# Minibinder variants against the STUA APSES domain

The target was the HTH APSES-type domain of cell pattern formation-associated protein STUA from Colletotrichum gloeosporioides.

Target sequence: RVTATLWEDEGSLCFQVEARGICVARREDNHMINGTKLLNVAGMTRGRRDGILKSEKVRHVVKIGPMHLKGVWIPFERALDFANKEKITELLYPLFVHNIGALLYHP

Starting binder sequence: SLPGEFRRRKARTLEALRRFLARLREGGYLSEEDFRAFVARAARLLAAIPTNISRREFTRQLQEMIARFAAAVLEFRARKQAERARQ

The two are predicted to dock like this:
Amino acid sequence: RVTATLWEDEGSLCFQVEARGICVARREDNHMINGTKLLNVAGMTRGRRDGILKSEKVRHVVKIGPMHLKGVWIPFERALDFANKEKITELLYPLFVHNIGALLYHP
Amino acid sequence: SLPGEFRRRKARTLEALRRFLARLREGGYLSEEDFRAFVARAARLLAAIPTNISRREFTRQLQEMIARFAAAVLEFRARKQAERARQ
């Protein structure tokens, strides 16, 4: 299930999916995904996760804000690659749908 | 004050939604008329959220409004995408 939230500081709409009790967000404007939360779904320790994300060529570090938006944001294709390697893509599946907005849930 | 905080959150929300709508306009999915209509709709929906309620309730209503509004806009974009693919 895909929900939407507003990232007030960035002025950006985000889509988000919950898996294993962890909320993983994707920006609507550039489709970057919160890699920190994604790797948490994979069950990585902080050390391994941080080491992997530190080596990413394209990344944006968010230190302040709502919990599920903090972390290291990485490009869509890199996030998908990590999800495939960690075998969590199906668990997060709606997150990677190209036209994710078509799946947006609302009450 | 709490009502003042909520009014500021509404203003920031409207500006963020306006930027989202502007990107769709630049992408050719919204005419200028559509853009103005969606902005006005967002403003009306935000105005309808009471400011004399708890922070928890205000946040809940704001999040619901954003989700419903975003869904409507993205459905509109999807229809325009389908129209373009047929032309």

All structures and binding changes described here were predicted by computation, and none was measured.

1. The first trial swapped arginine 23 to tyrosine in helix 1 of the binder. Arg23 had only grazed the target's Gly11 and Asp29. With this swap, binding was expected to fall far below that of the starting design, which was kept. The variant could not be placed on the target with confidence. Possibly a rigid aromatic ring did not fit where a flexible, positively charged side chain had.

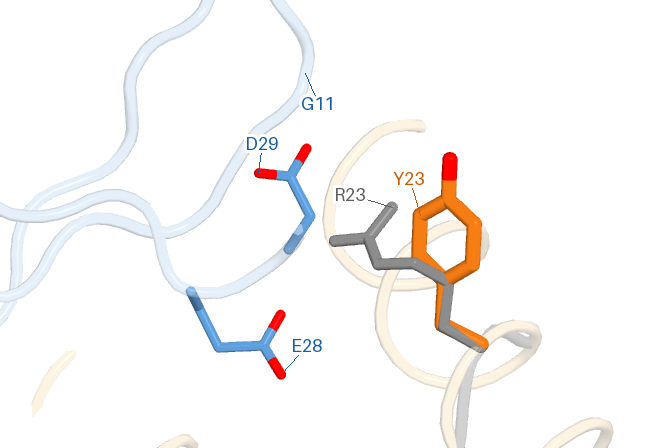
Arginine 23 to tyrosine, overlaid on the earlier design's pose, with the old side chain in gray, the new one in orange and target residues Gly11, Glu28 and Asp29 in blue. In every panel, a dashed line is a polar contact in that particular model; only those that persist from model to model count as bonds in the text.

2. This trial swapped isoleucine 66 to valine in helix 3, where Ile66 had rested against the target's Leu6. The variant was predicted to bind far more tightly and became the best design so far. Val66 still met Leu6, but the binder shifted. Its Leu17 reached target Leu13, and its Gln63 lay against Leu6 and hydrogen-bonded to that residue's backbone. Binder Arg12 lost its salt bridge to target Glu8, while binder Ala16 and Ala70 left Leu6 and Leu13, respectively. Valine is one carbon smaller, which may have let the helix settle better while keeping a hydrophobic contact.

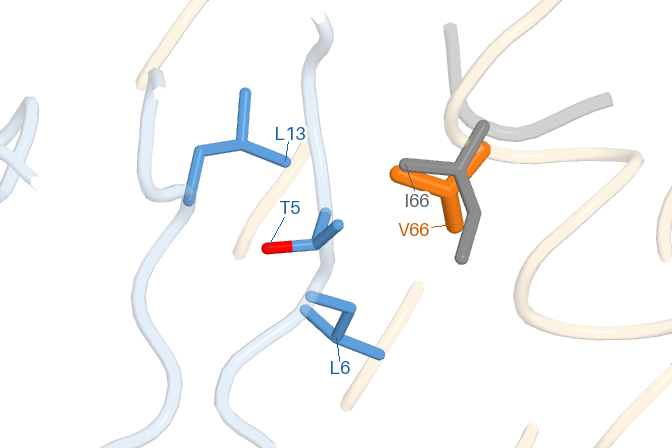
Isoleucine 66 to valine, with target residues Thr5, Leu6 and Leu13.

3. On the Val66 design, the next swap was phenylalanine 20 to lysine in helix 1. Phe20 had lain against the target's Leu13, Phe15 and Glu28. The prediction was that this binder might well bind far less avidly than the best design so far, and Phe20 stayed. No reliable bound arrangement emerged. The ring probably covered the hydrophobic patch at Leu13 and Phe15, where a slender, charged lysine would be a poor substitute despite the nearby Glu28.

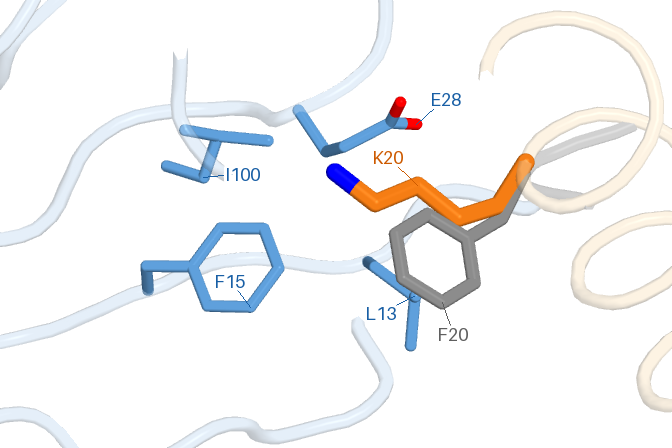
Phenylalanine 20 to lysine, overlaid on the earlier design's pose, with target residues Leu13, Phe15, Glu28 and Ile100.

4. Arginine 23 to tyrosine was tried on the Val66 design, in which Arg23 formed a salt bridge with the target's Glu28 and leaned on its Asp29. According to the prediction, the variant bound far worse than the best design so far, and it was set aside. Its position on the target was again uncertain. Tyrosine cannot supply the charge that suits these acidic residues, but it had also fared badly in trial 1 with no salt bridge to lose, so its shape probably mattered too.

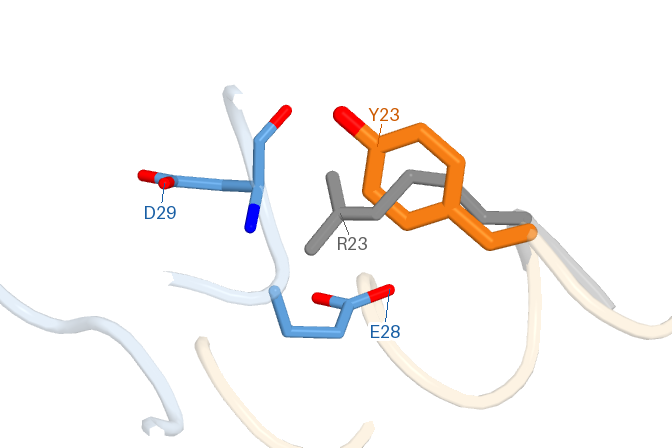
Arginine 23 to tyrosine, overlaid on the earlier design's pose, with target residues Glu28 and Asp29.

5. This trial swapped arginine 9 to histidine in helix 1, where Arg9 had made a salt bridge with the target's Glu8. The variant was predicted to lose much affinity and was dropped. His9 made a hydrogen bond to Glu8, and the binder moved. Its Arg12 paired with Glu8, its Leu17 went from target Leu13 to Leu6, and its Phe20 left target Glu28. Binder Arg23 traded the Glu28 salt bridge for a hydrogen bond to the backbone of target Gly11. Shorter and mostly uncharged, histidine probably could not hold the helix as arginine had.

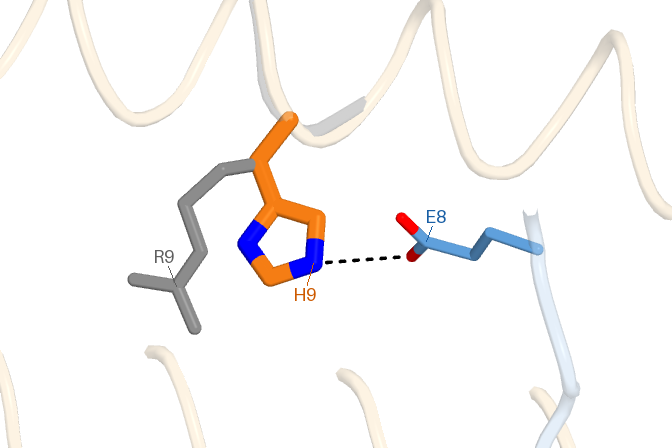
Arginine 9 to histidine beside target Glu8, with the old binder overlaid on the new pose.

6. The next swap was threonine 13 to isoleucine, in helix 1. Thr13 had sat against the target's Leu6. In the computed ranking, the binder bearing Ile13 fell far behind the best design so far, so threonine was retained. Ile13 touched both Leu6 and target Glu8, the pose changed, and binder Arg12 gained a salt bridge to Glu8. These added contacts did not explain the result, though a larger nonpolar group may have crowded the glutamate.

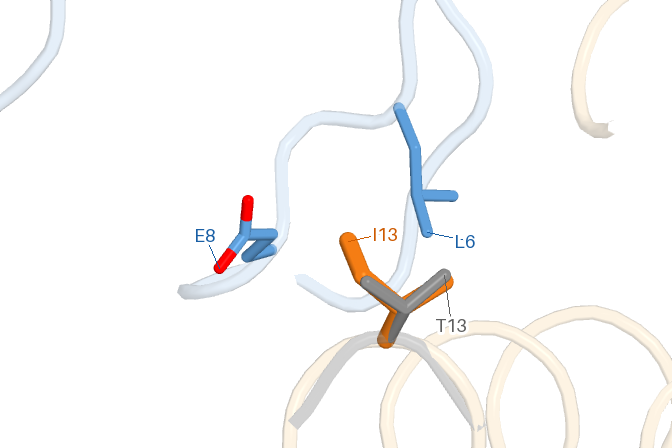
Threonine 13 to isoleucine beside target Leu6 and Glu8, with the old binder overlaid on the new pose.

7. This trial swapped alanine 67 to isoleucine in helix 3, where Ala67 had just brushed the target's Ala4. Binding was expected to decrease relative to the best design so far, and the swap was not kept. Ile67 met target His106 in a shifted pose. Binder Arg12 and Thr13 made polar contacts with target Glu8, and binder Ala16 reached target Leu6. However, the binder's Thr13, Leu17 and Phe20 came away from the target's Leu6, Leu13 and Glu28, respectively. The extra bulk probably pushed the binder into a poorer fit.

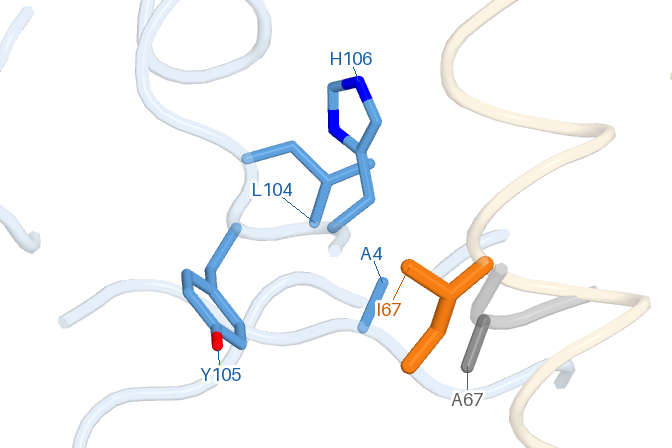
Alanine 67 to isoleucine, with target residues Ala4, Leu104, Tyr105 and His106.

8. Next came leucine 62 to alanine, in helix 3. Leu62 had made only glancing contact with the target's Leu6 and Glu8. Modelled binding was looser than for the best design so far, and leucine stayed. Ala62 had no consistent contact with the target, the binder shifted, and its Leu17 lost target Leu13. Even a lightly engaged leucine may have helped to seat the helix beside Leu6.

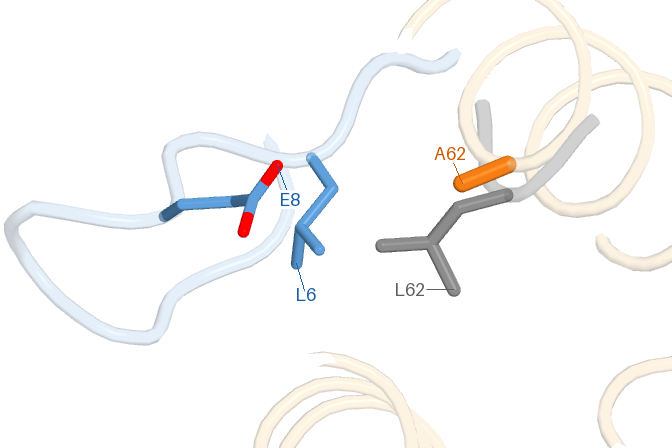
Leucine 62 to alanine, with target residues Leu6 and Glu8.

9. This trial swapped alanine 16 to isoleucine in helix 1. Ala16 had scarcely reached the target's Leu6, Gly11 and Ser12. The prediction suggested that the binder might well bind more avidly with Ile16, and this variant, which also carried Val66, became the best design so far. Ile16 fitted against those same target residues, although binder Leu17 lost touch with target Leu13. The larger hydrophobic side chain probably filled a gap over the target's strands that alanine had left open.

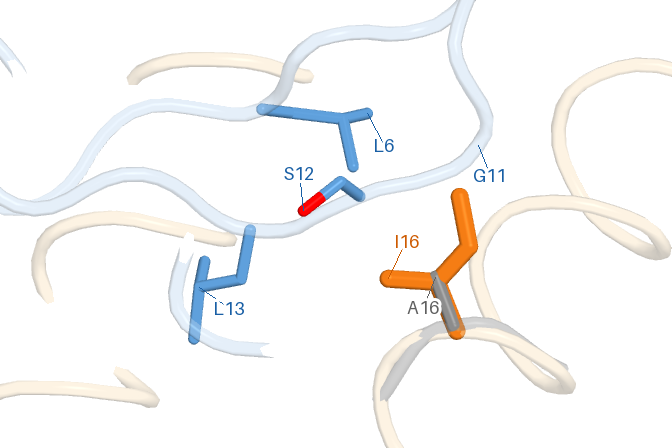
Alanine 16 to isoleucine, with target residues Leu6, Gly11, Ser12 and Leu13.

10. The next swap was arginine 77 to valine in helix 3. Arg77 had hydrogen-bonded to the target's Asn99 and rested on its Gly101. According to the prediction, the variant bound better, and Val77 joined Ile16 and Val66 in the best design so far. Val77 kept the Gly101 contact, which binder Tyr29 gained and binder Leu74 lost. The binder's Ala78 and Gln81 now met target Tyr105. A compact side chain may have let this end of the helix lie closer to the target's loop, outweighing the lost hydrogen bond.

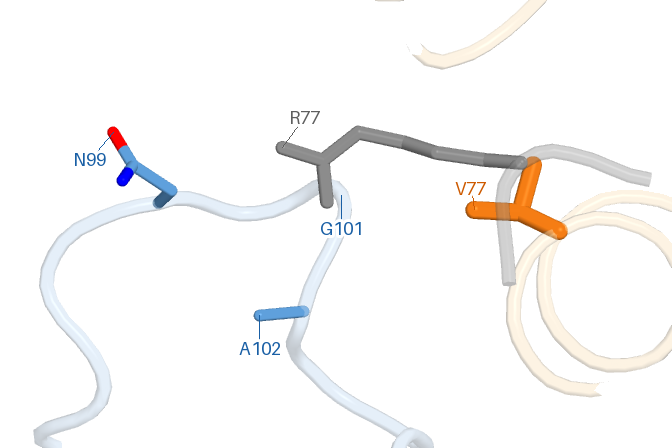
Arginine 77 to valine, with target residues Asn99, Gly101 and Ala102.

11. This trial swapped tyrosine 29 to glutamate in a binder loop, where Tyr29 had lain against the target's Asn99 and Gly101. The variant was predicted to keep about the same affinity and was not carried forward. Glu29 gave up that packing and formed a hydrogen bond to Asn99. The polar contact seemed to make up for the loss of the ring.

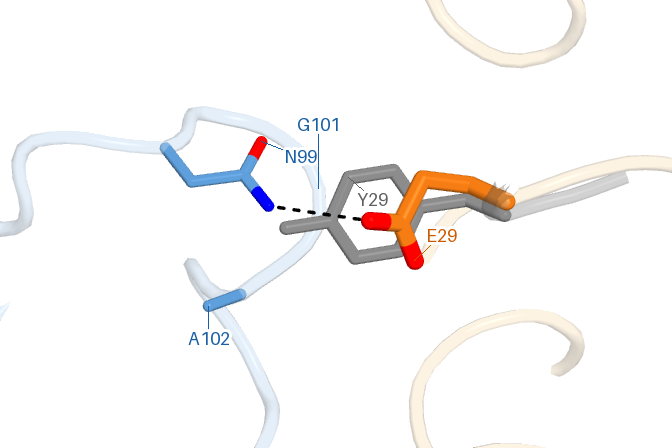
Tyrosine 29 to glutamate, with target residues Asn99, Gly101 and Ala102.

12. Next came arginine 23 to leucine, in helix 1. Arg23 had still been salt-bridged to the target's Glu28 and in contact with its Asp29. The binder bearing Leu23 underperformed the best design so far in predicted binding, and arginine stayed. Leu23 touched Glu28 without pairing with its charge, and binder Arg19 gained a hydrogen bond to the backbone of target Gly11. Together with the tyrosine trials, this suggested that the acidic loop preferred a flexible, positive partner.

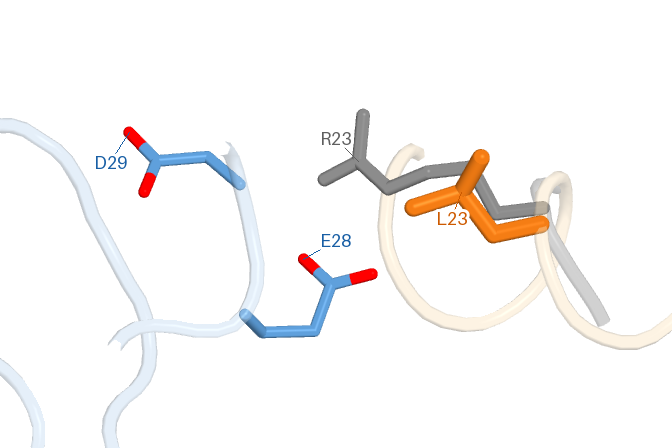
Arginine 23 to leucine, with target residues Glu28 and Asp29.

13. This trial swapped valine 66 to arginine in helix 3, where Val66 had been nestled against the target's Leu6. Binding was expected to drop sharply relative to the best design so far, so valine was kept. The variant had no dependable placement on the target. Since even isoleucine had ranked far below valine, the site was probably too tight, as well as too hydrophobic, for a long, charged side chain.

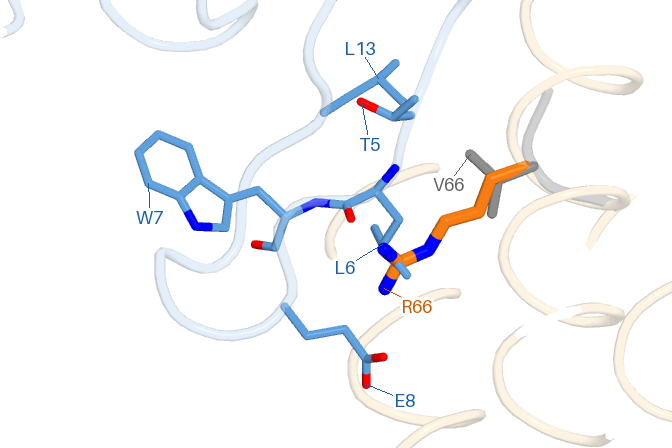
Valine 66 to arginine, overlaid on the earlier design's pose, with target residues Thr5, Leu6, Trp7, Glu8 and Leu13.

14. The next swap was glutamine 81 to leucine, late in helix 3. Gln81 had leaned on the target's Tyr105. Modelled binding was about on par with the best design so far, which remained unchanged. Leu81 kept the Tyr105 contact and added one with target Ala102. This position may have been too exposed for extra hydrophobic contact to count for much.

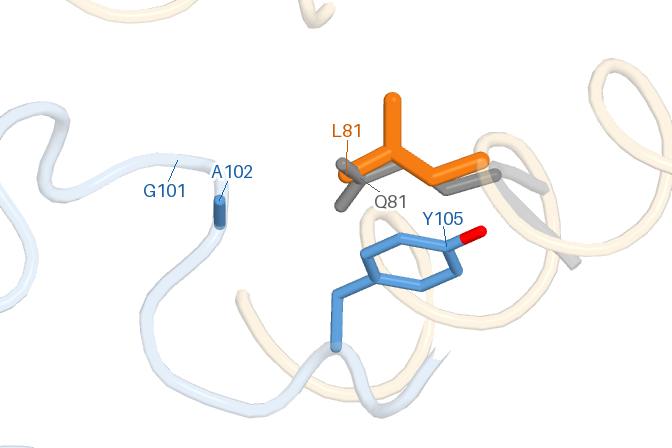
Glutamine 81 to leucine, with target residues Gly101, Ala102 and Tyr105.

15. This trial swapped tyrosine 29 to histidine, at the binder loop position that touched the target's Asn99 and Gly101. By the prediction, the binder might well bind much as before, and Tyr29 was retained. His29 preserved those contacts and added a hydrogen bond to Asn99. With glutamate also ranking level, the position appeared to accept quite different side chains able to reach Asn99.

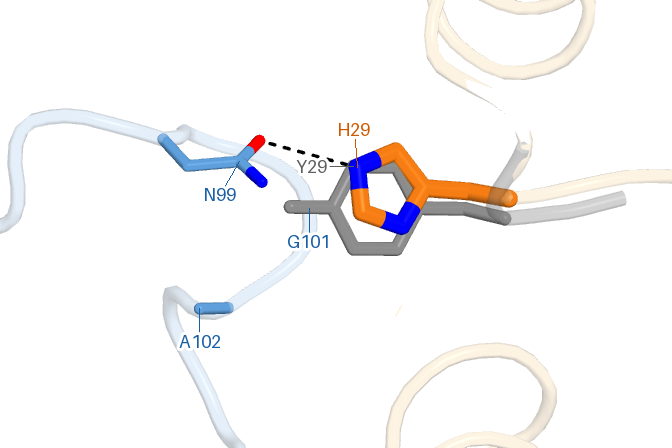
Tyrosine 29 to histidine, with target residues Asn99, Gly101 and Ala102.

16. This trial swapped alanine 82 to glutamate in helix 3, where Ala82 had only skimmed the target's Tyr105. According to the prediction, the variant bound about as well as the best design so far, and it was not adopted. Glu82 likewise made only marginal contact with Tyr105. The added charge probably sat toward solvent, where it had little effect.

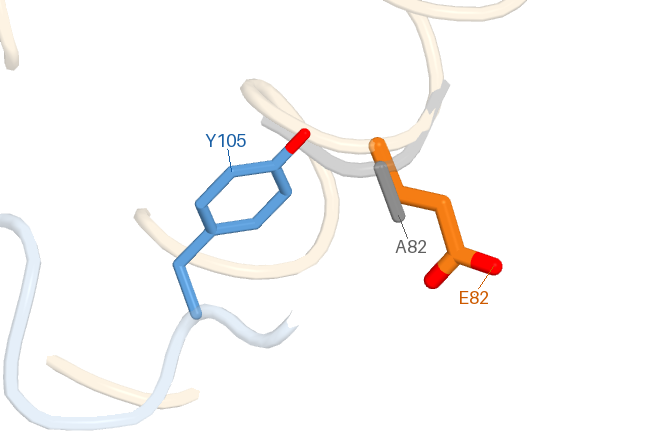
Alanine 82 to glutamate, with target residue Tyr105.

The best design overall came from trial 10 and was predicted to bind far better than the start, with a confidently modelled interface. It combined isoleucine 66 to valine, alanine 16 to isoleucine and arginine 77 to valine.

Final binder sequence: SLPGEFRRRKARTLEILRRFLARLREGGYLSEEDFRAFVARAARLLAAIPTNISRREFTRQLQEMVARFAAAVLEFVARKQAERARQ

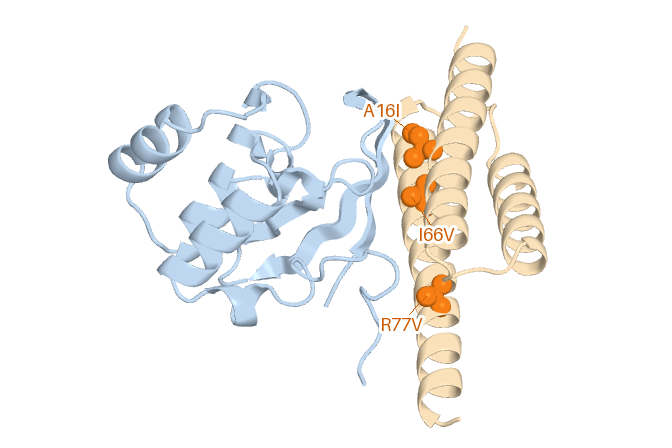
The whole final complex, with the target in pale blue, the binder in pale orange and the side chains that differ from the start as orange spheres.

The predictions favored a binder that covered the target's strand residues Leu6, Leu13 and Phe15 with hydrophobic side chains of closely matched size. On the binder, that meant an aromatic ring at position 20, isoleucine over alanine at 16, leucine over alanine at 62 and a compact valine at 66. They also favored arginines at binder positions 9 and 23, paired with target Glu8 and Glu28, and valine over arginine at 77, against target Gly101. Binder Gln63 hydrogen-bonded to the backbone of target Leu6, binder Leu74 sat among target Phe15, Ile100, Leu103 and Leu104, and binder Ala78 met target Leu104 and Tyr105, although no swap tested these positions.

The predictions disfavored long, positively charged side chains at binder positions 20 and 66, replacement of Arg9 or Arg23, and the added bulk of isoleucine at 13 and 67. Positions 29, 81 and 82 tolerated the swaps tried without any clear gain.